# Nanobody binding to a polyketide cyclase

The starting design is a nanobody (VHH) that sits across strands and helices of a polyketide cyclase from a Paracoccaceae bacterium, using all three CDR loops.

Target sequence: MCSDFTSIRQNYDRALVAELPGGRTAYSYDGIDEFWMGLRASFPNAKFEVHHTIGLDEKMLSPRSAIRWSLSGKHDGLGAFGKPTGADVYIMGISHAEFGPRGIRREFTVFDEVAIWKQILLHSGEV

Starting nanobody: QVQLVESGGGLVRPGGSLRLSCAASGSILGLYNLGWYRQAPGKQRELVARITAVGNTNYADSVKGRFTISRDNAKNAVYLQMNSLKPEDTAVYYCNAELVIRGRADYWGQGTQVTVSS

Co-folded model of the target and the binder:
Amino acid sequence: MCSDFTSIRQNYDRALVAELPGGRTAYSYDGIDEFWMGLRASFPNAKFEVHHTIGLDEKMLSPRSAIRWSLSGKHDGLGAFGKPTGADVYIMGISHAEFGPRGIRREFTVFDEVAIWKQILLHSGEV
Amino acid sequence: QVQLVESGGGLVRPGGSLRLSCAASGSILGLYNLGWYRQAPGKQRELVARITAVGNTNYADSVKGRFTISRDNAKNAVYLQMNSLKPEDTAVYYCNAELVIRGRADYWGQGTQVTVSS
């Protein structure tokens, strides 16, 4: 049984700050959601996989956790990466979160957007 | 990938207690909401108790005051203390971990049987 996807918003502090690839900053869950929806719209059938999780909960410090993840599949949707090309794409990312009493108050996500475009363009022969 | 293994199930008389444990592979500190679900024969799986990454809890009405969910992030574990058990608590109990950030991952254990009977 899958969890209700709308429950993810409840994990965030309303005063969150998220730093996203490309130097973007979001100040709301809706901004984070829009970013991820744009990514998944380009790769709607790709497999998201968590490879490693690390956490730190030390006295006097906010709890912090990070995951190393991948998104692997075909460029078969219309989204952040343009019209579908059928290219096979592999994306490796790291997401880090800092927790306050009301949920995630800082989030950092990094992956190489240029590498995604390179994989797409190599498939189409435009490199 | 998070792997979840439940333990602590068994046979108990009405009014008794059990403590279920769920061990996770790797760190689950702060990145997962954790929960216990149960499924009785012929019924749909239902939420029993959930604890968020920040420690907020939610319980099914049928178990409030009798069951307590807790998490130990240092041990990568979640627990369900079940007191005042009733025959209607008989079910397979499943541990669940839901990733709290976008990217959507949801992990389930294999289940542990709890049987409450005379």

Residues are numbered sequentially along each chain, without an antibody scheme. In CDR1, S27, L29 and L31 lie along target I54, G55 and S65 to I67, while N33 hydrogen-bonds to target N11. In CDR2, A53 and V54 rest on target F99 and G103. CDR3 sets L99 against target F48 and I67, V100 against target N11, I101 against target S95 and E107, R102 against target D33 and W36, and A105 against target F48. Binder Q1 makes a backbone hydrogen bond with target V50.

Every structure and binding effect described here is computed rather than measured. Each nanobody mutant is made from and compared with the parent, the best design up to that point.

## 1. R104P

R104P is predicted to be tolerated, and the parent is kept. Binder R104 only grazes target F48, whereas proline packs against its ring. That closer contact brings no net gain.

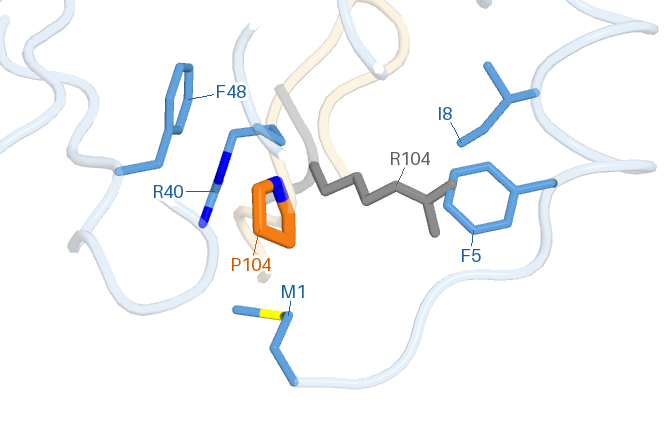
R104P near target I8, R40 and F48, with the old side chain in gray, the new one in orange and target residues in blue. Dashes in these pictures mark polar contacts in a single prediction; the text follows the consensus of the predictions, so the two can differ.

## 2. V100W

Predicted affinity falls with V100W. Valine rests against target N11, but the tryptophan mutant cannot be placed reliably. The indole may be too bulky for this part of CDR3, and valine stays.

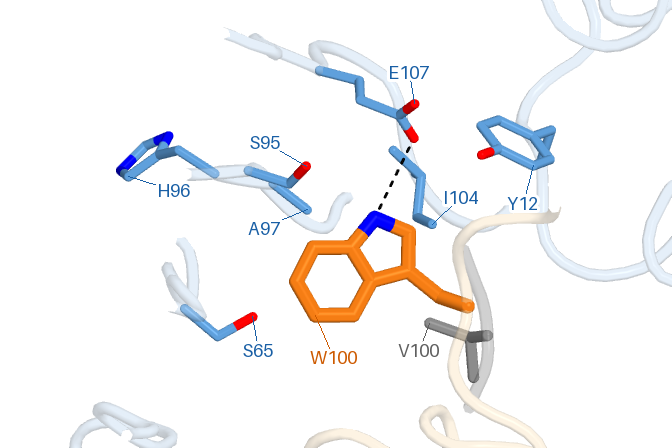
V100W among target Y12, S65, S95, A97 and E107.

## 3. L99Q

L99Q is strongly disfavored by the calculation. Leucine covers target F48 and I67, and no dependable binding mode emerges with glutamine. A polar amide is probably a poor partner for these hydrophobic strand residues.

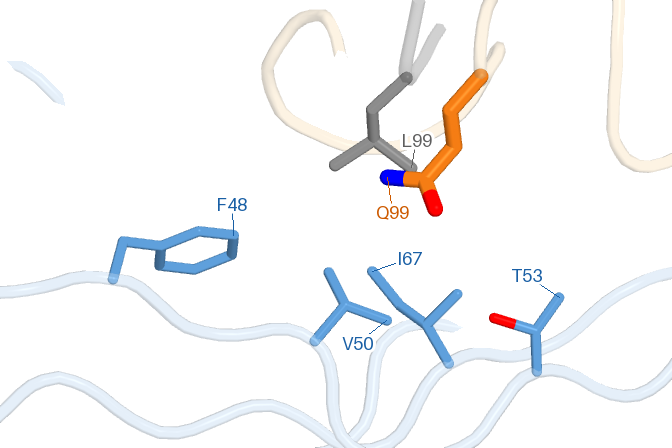
L99Q beside target F48, V50, T53 and I67.

## 4. S27F

S27F is predicted to be severely damaging. The CDR1 serine touches target I54 and hydrogen-bonds to the backbone of target G55. The mutant's placement is uncertain, but phenylalanine cannot supply the hydroxyl and may crowd the site.

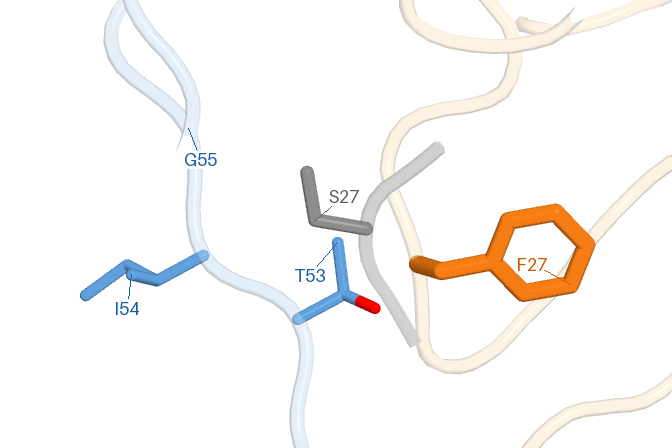
S27F next to target T53, I54 and G55.

## 5. S27A

The calculation disfavors S27A, though less than S27F. Serine's contacts with target I54 and G55 give way to a poorly defined complex. Alanine adds no bulk, which suggests that the hydroxyl itself matters.

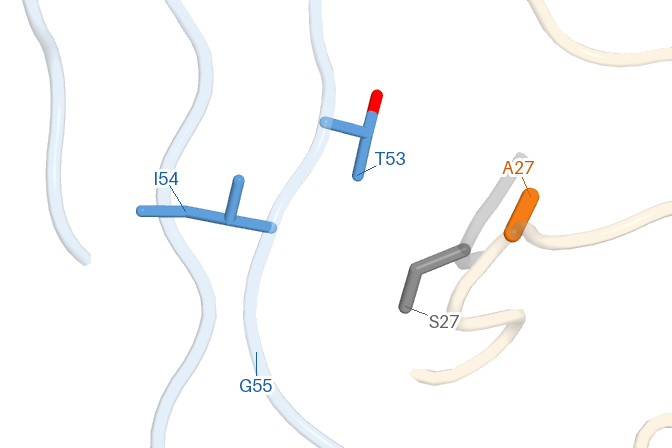
S27A alongside target T53, I54 and G55.

## 6. S27L

With S27L, predicted affinity falls sharply. Leucine cannot replace serine's hydrogen bond to target G55, and the mutant has no clear docking geometry. Together, the position 27 mutants suggest one penalty for losing the hydroxyl and another for adding bulk.

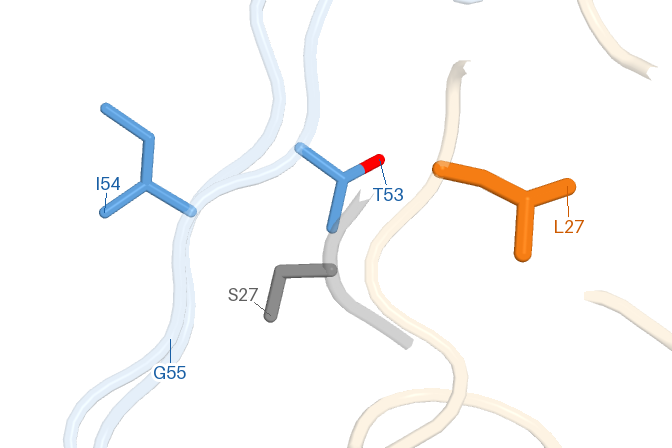
S27L overlaid on the parent's pose, near target T53, I54 and G55.

## 7. L99G

L99G is predicted to be highly damaging. It removes the side chain that meets target F48 and I67, and the resulting complex is uncertain. Lost hydrophobic packing is the likely cause, perhaps with a looser CDR3.

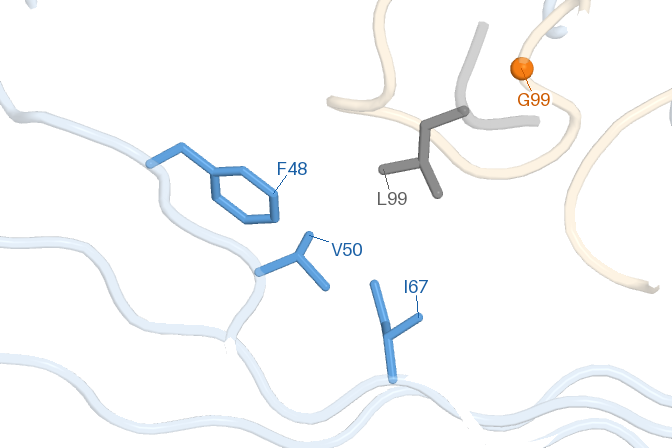
L99G facing target F48, V50 and I67.

## 8. L99M

Predicted affinity drops steeply for L99M. Although methionine is hydrophobic, no reliable arrangement replaces leucine's packing on target F48 and I67. Taken with the glutamine and glycine results, this suggests that the site needs leucine's branched shape as well as its nonpolar character.

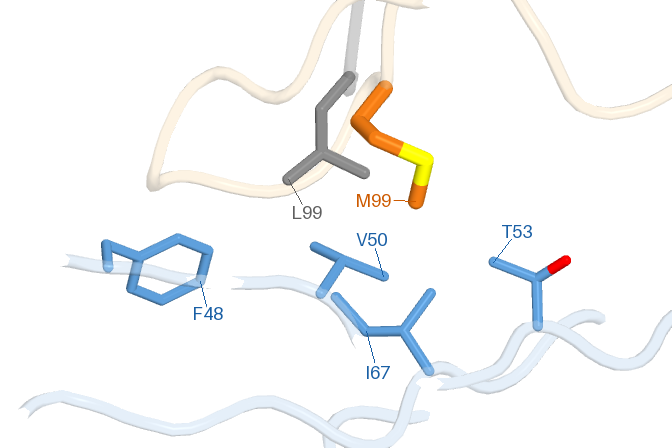
L99M with target F48, V50, T53 and I67.

## 9. G103R

The calculation heavily disfavors G103R, so the starting design remains the parent. Glycine lies just within reach of target W36, R40 and F48, while the arginine mutant has no trustworthy placement. A positive charge may sit badly in a largely aromatic site beside target R40.

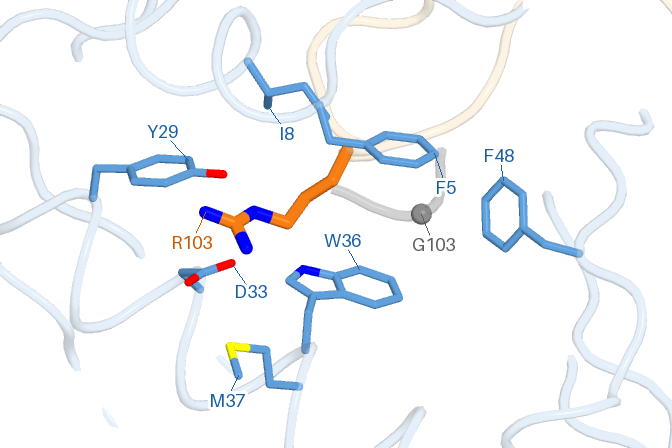
G103R superimposed on the parent's pose, near target I8, D33, W36 and F48.

## 10. R102G

R102G is favored by the calculation and becomes the parent. Arginine forms a salt bridge with target D33 and leans on target W36, whereas glycine only brushes target W36 and F48. Binder I101 gains packing against target I104. The lost contacts do not explain the improvement, but a small, flexible residue may let the loop settle better.

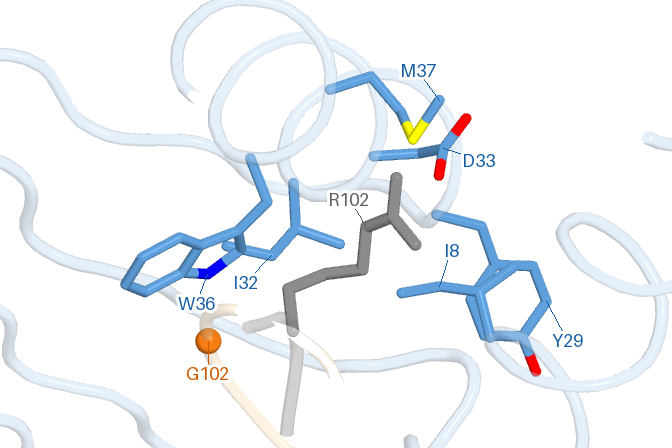
R102G near target Y29, I32, D33 and W36.

## 11. G103L

Predicted affinity rises with G103L, which is carried forward with R102G. Where glycine makes only glancing contact, leucine nestles among target W36, R40, F48 and L71. Binder A105 gains packing on target F48. In CDR1, L31 loses target I67, and Y32 loses the hydrogen bond and packing it has with target T53 in the parent. Filling this mostly hydrophobic pocket with an uncharged side chain appears to outweigh those losses.

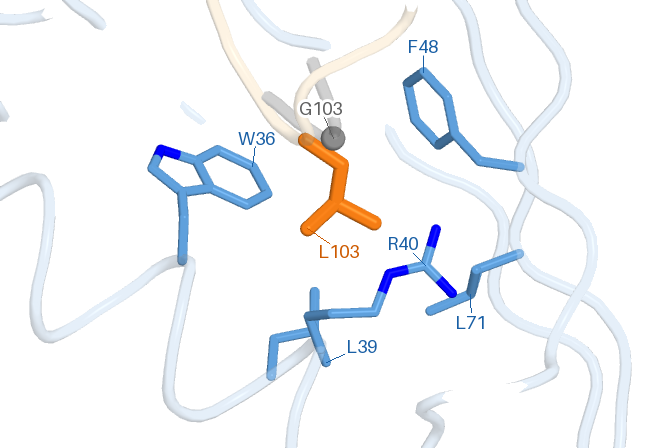
G103L among target W36, L39, R40, F48 and L71.

## 12. G102I

G102I is predicted to be damaging, and glycine is retained. Glycine skims target W36 and E107, while isoleucine packs against target W36, F48, I67, W69 and S95. Binder L31 and R104 gain contact with target I67 and I8, respectively, but binder I101 loses target S95 and A97. The added bulk may unseat its neighbor, consistent with glycine also being preferred over arginine.

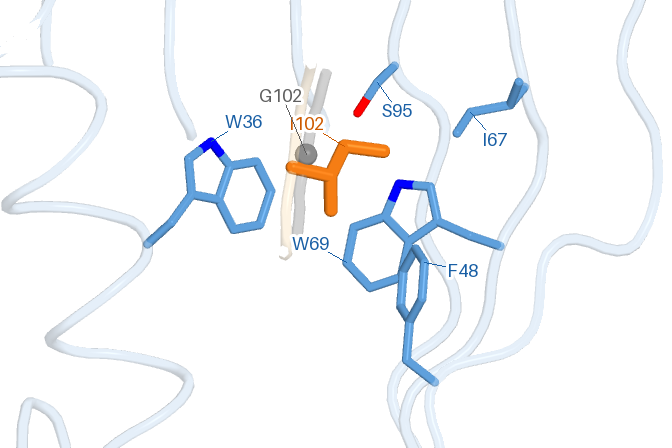
G102I among target W36, F48, I67, W69 and S95.

## 13. A105V

A105V leaves predicted affinity about the same and is not adopted. Alanine and valine both rest on target F48, so the larger side chain seems to add little.

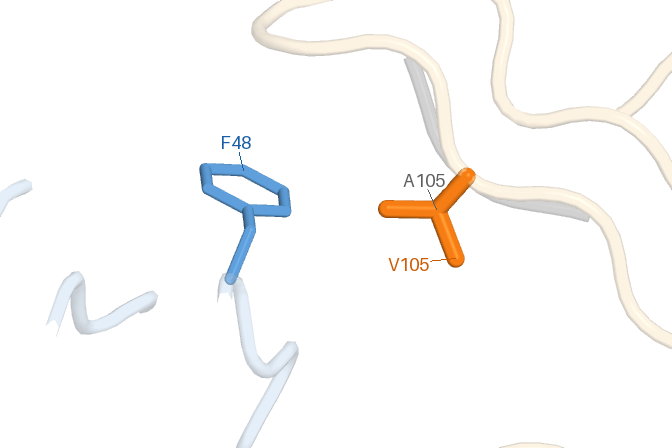
A105V against target F48.

## 14. G55K

The calculation is indifferent to G55K, and the parent stands. Neither glycine nor lysine at this CDR2 position keeps a steady contact with the target, which probably explains the tolerance.

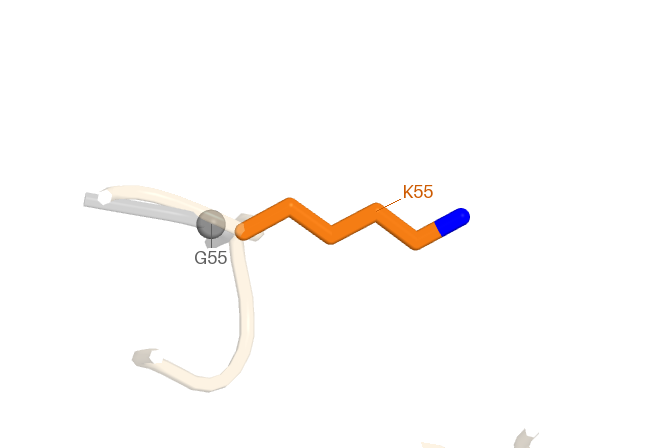
G55K, with no target residue close enough to be drawn.

## 15. R50G

R50G is predicted to be tolerated but is not carried forward. The CDR2 arginine hydrogen-bonds to target Q10, and glycine makes no lasting contact. Binder L47 gains packing on target F5, so either the changes offset each other or neither matters much.

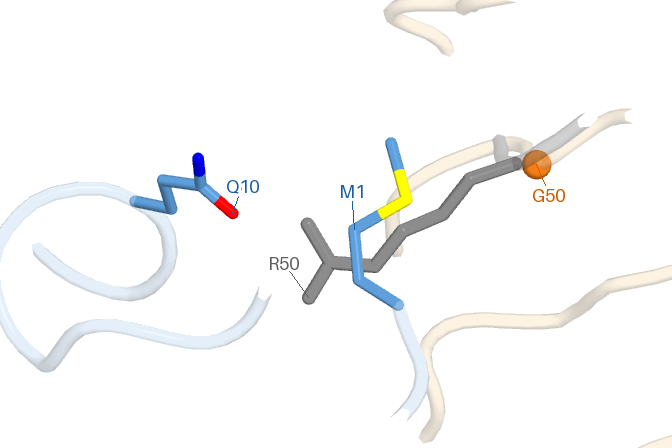
R50G near target M1 and Q10.

## 16. I101L

I101L is disfavored by the calculation, so isoleucine stays. Isoleucine spans target I67, S95, H96, A97 and E107, of which leucine keeps only I67. Binder L31 gains target I67, binder V100 gains a backbone hydrogen bond to target N11, and binder L103 trades target L71 for W69. These changes apparently cannot make up for the fit of β-branched isoleucine against the strands.

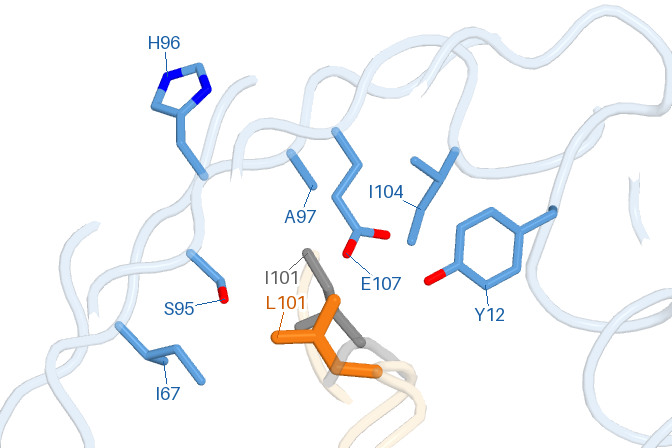
I101L among target I67, S95, H96, A97 and E107.

## 17. E98L

E98L is predicted to be advantageous and is kept. Glutamate scarcely reaches target M1, whereas leucine packs against target F5 and I8, a nonpolar helix face that probably suits it better than a carboxylate. The nanobody also shifts: its N33 gains hydrogen bonds to the backbone and side chain of target S7, and its framework R45 meets target M1. The gain may reflect both the packing and this repositioning.

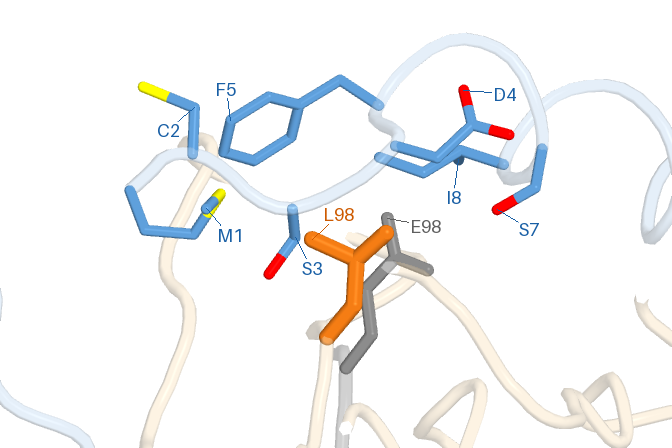
E98L beside target M1, F5, S7 and I8.

## The final design

The best design combines E98L, R102G and G103L. The calculation favors it far above the start and models its interface with confidence.

Final nanobody: QVQLVESGGGLVRPGGSLRLSCAASGSILGLYNLGWYRQAPGKQRELVARITAVGNTNYADSVKGRFTISRDNAKNAVYLQMNSLKPEDTAVYYCNALLVIGLRADYWGQGTQVTVSS

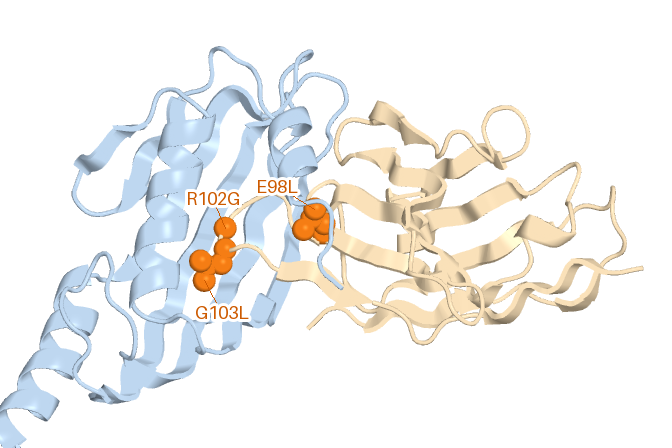
The final complex, with the target in pale blue, the nanobody in pale orange and the side chains that differ from the start as orange spheres.

## What this target wants from a binder

The predictions favor a CDR3 with well-fitted aliphatic side chains. Binder L98 covers target F5 and I8, binder L99 covers target F48 and I67, and binder I101 lies on target I67, S95 and E107. Binder L103 fills the pocket of target W36, L39, R40, F48 and L71. Glycine is preferred at binder position 102, even over residues that make more contact.

Polar contacts surround this modelled core. Binder N33 hydrogen-bonds to target S7 and N11, binder N96 and D106 bond to target S3, and binder R104 forms a salt bridge with target D33, although their individual worth in the final design is untested. Serine is favored at binder position 27 in the starting pose, but it is not among the final contacts.

The calculations argue against bulky replacements at binder positions 27, 100 and 102, arginine at 103, and polar or tiny residues at 99. Even the conservative L99M and I101L lower predicted affinity, so shape appears to matter alongside hydrophobicity.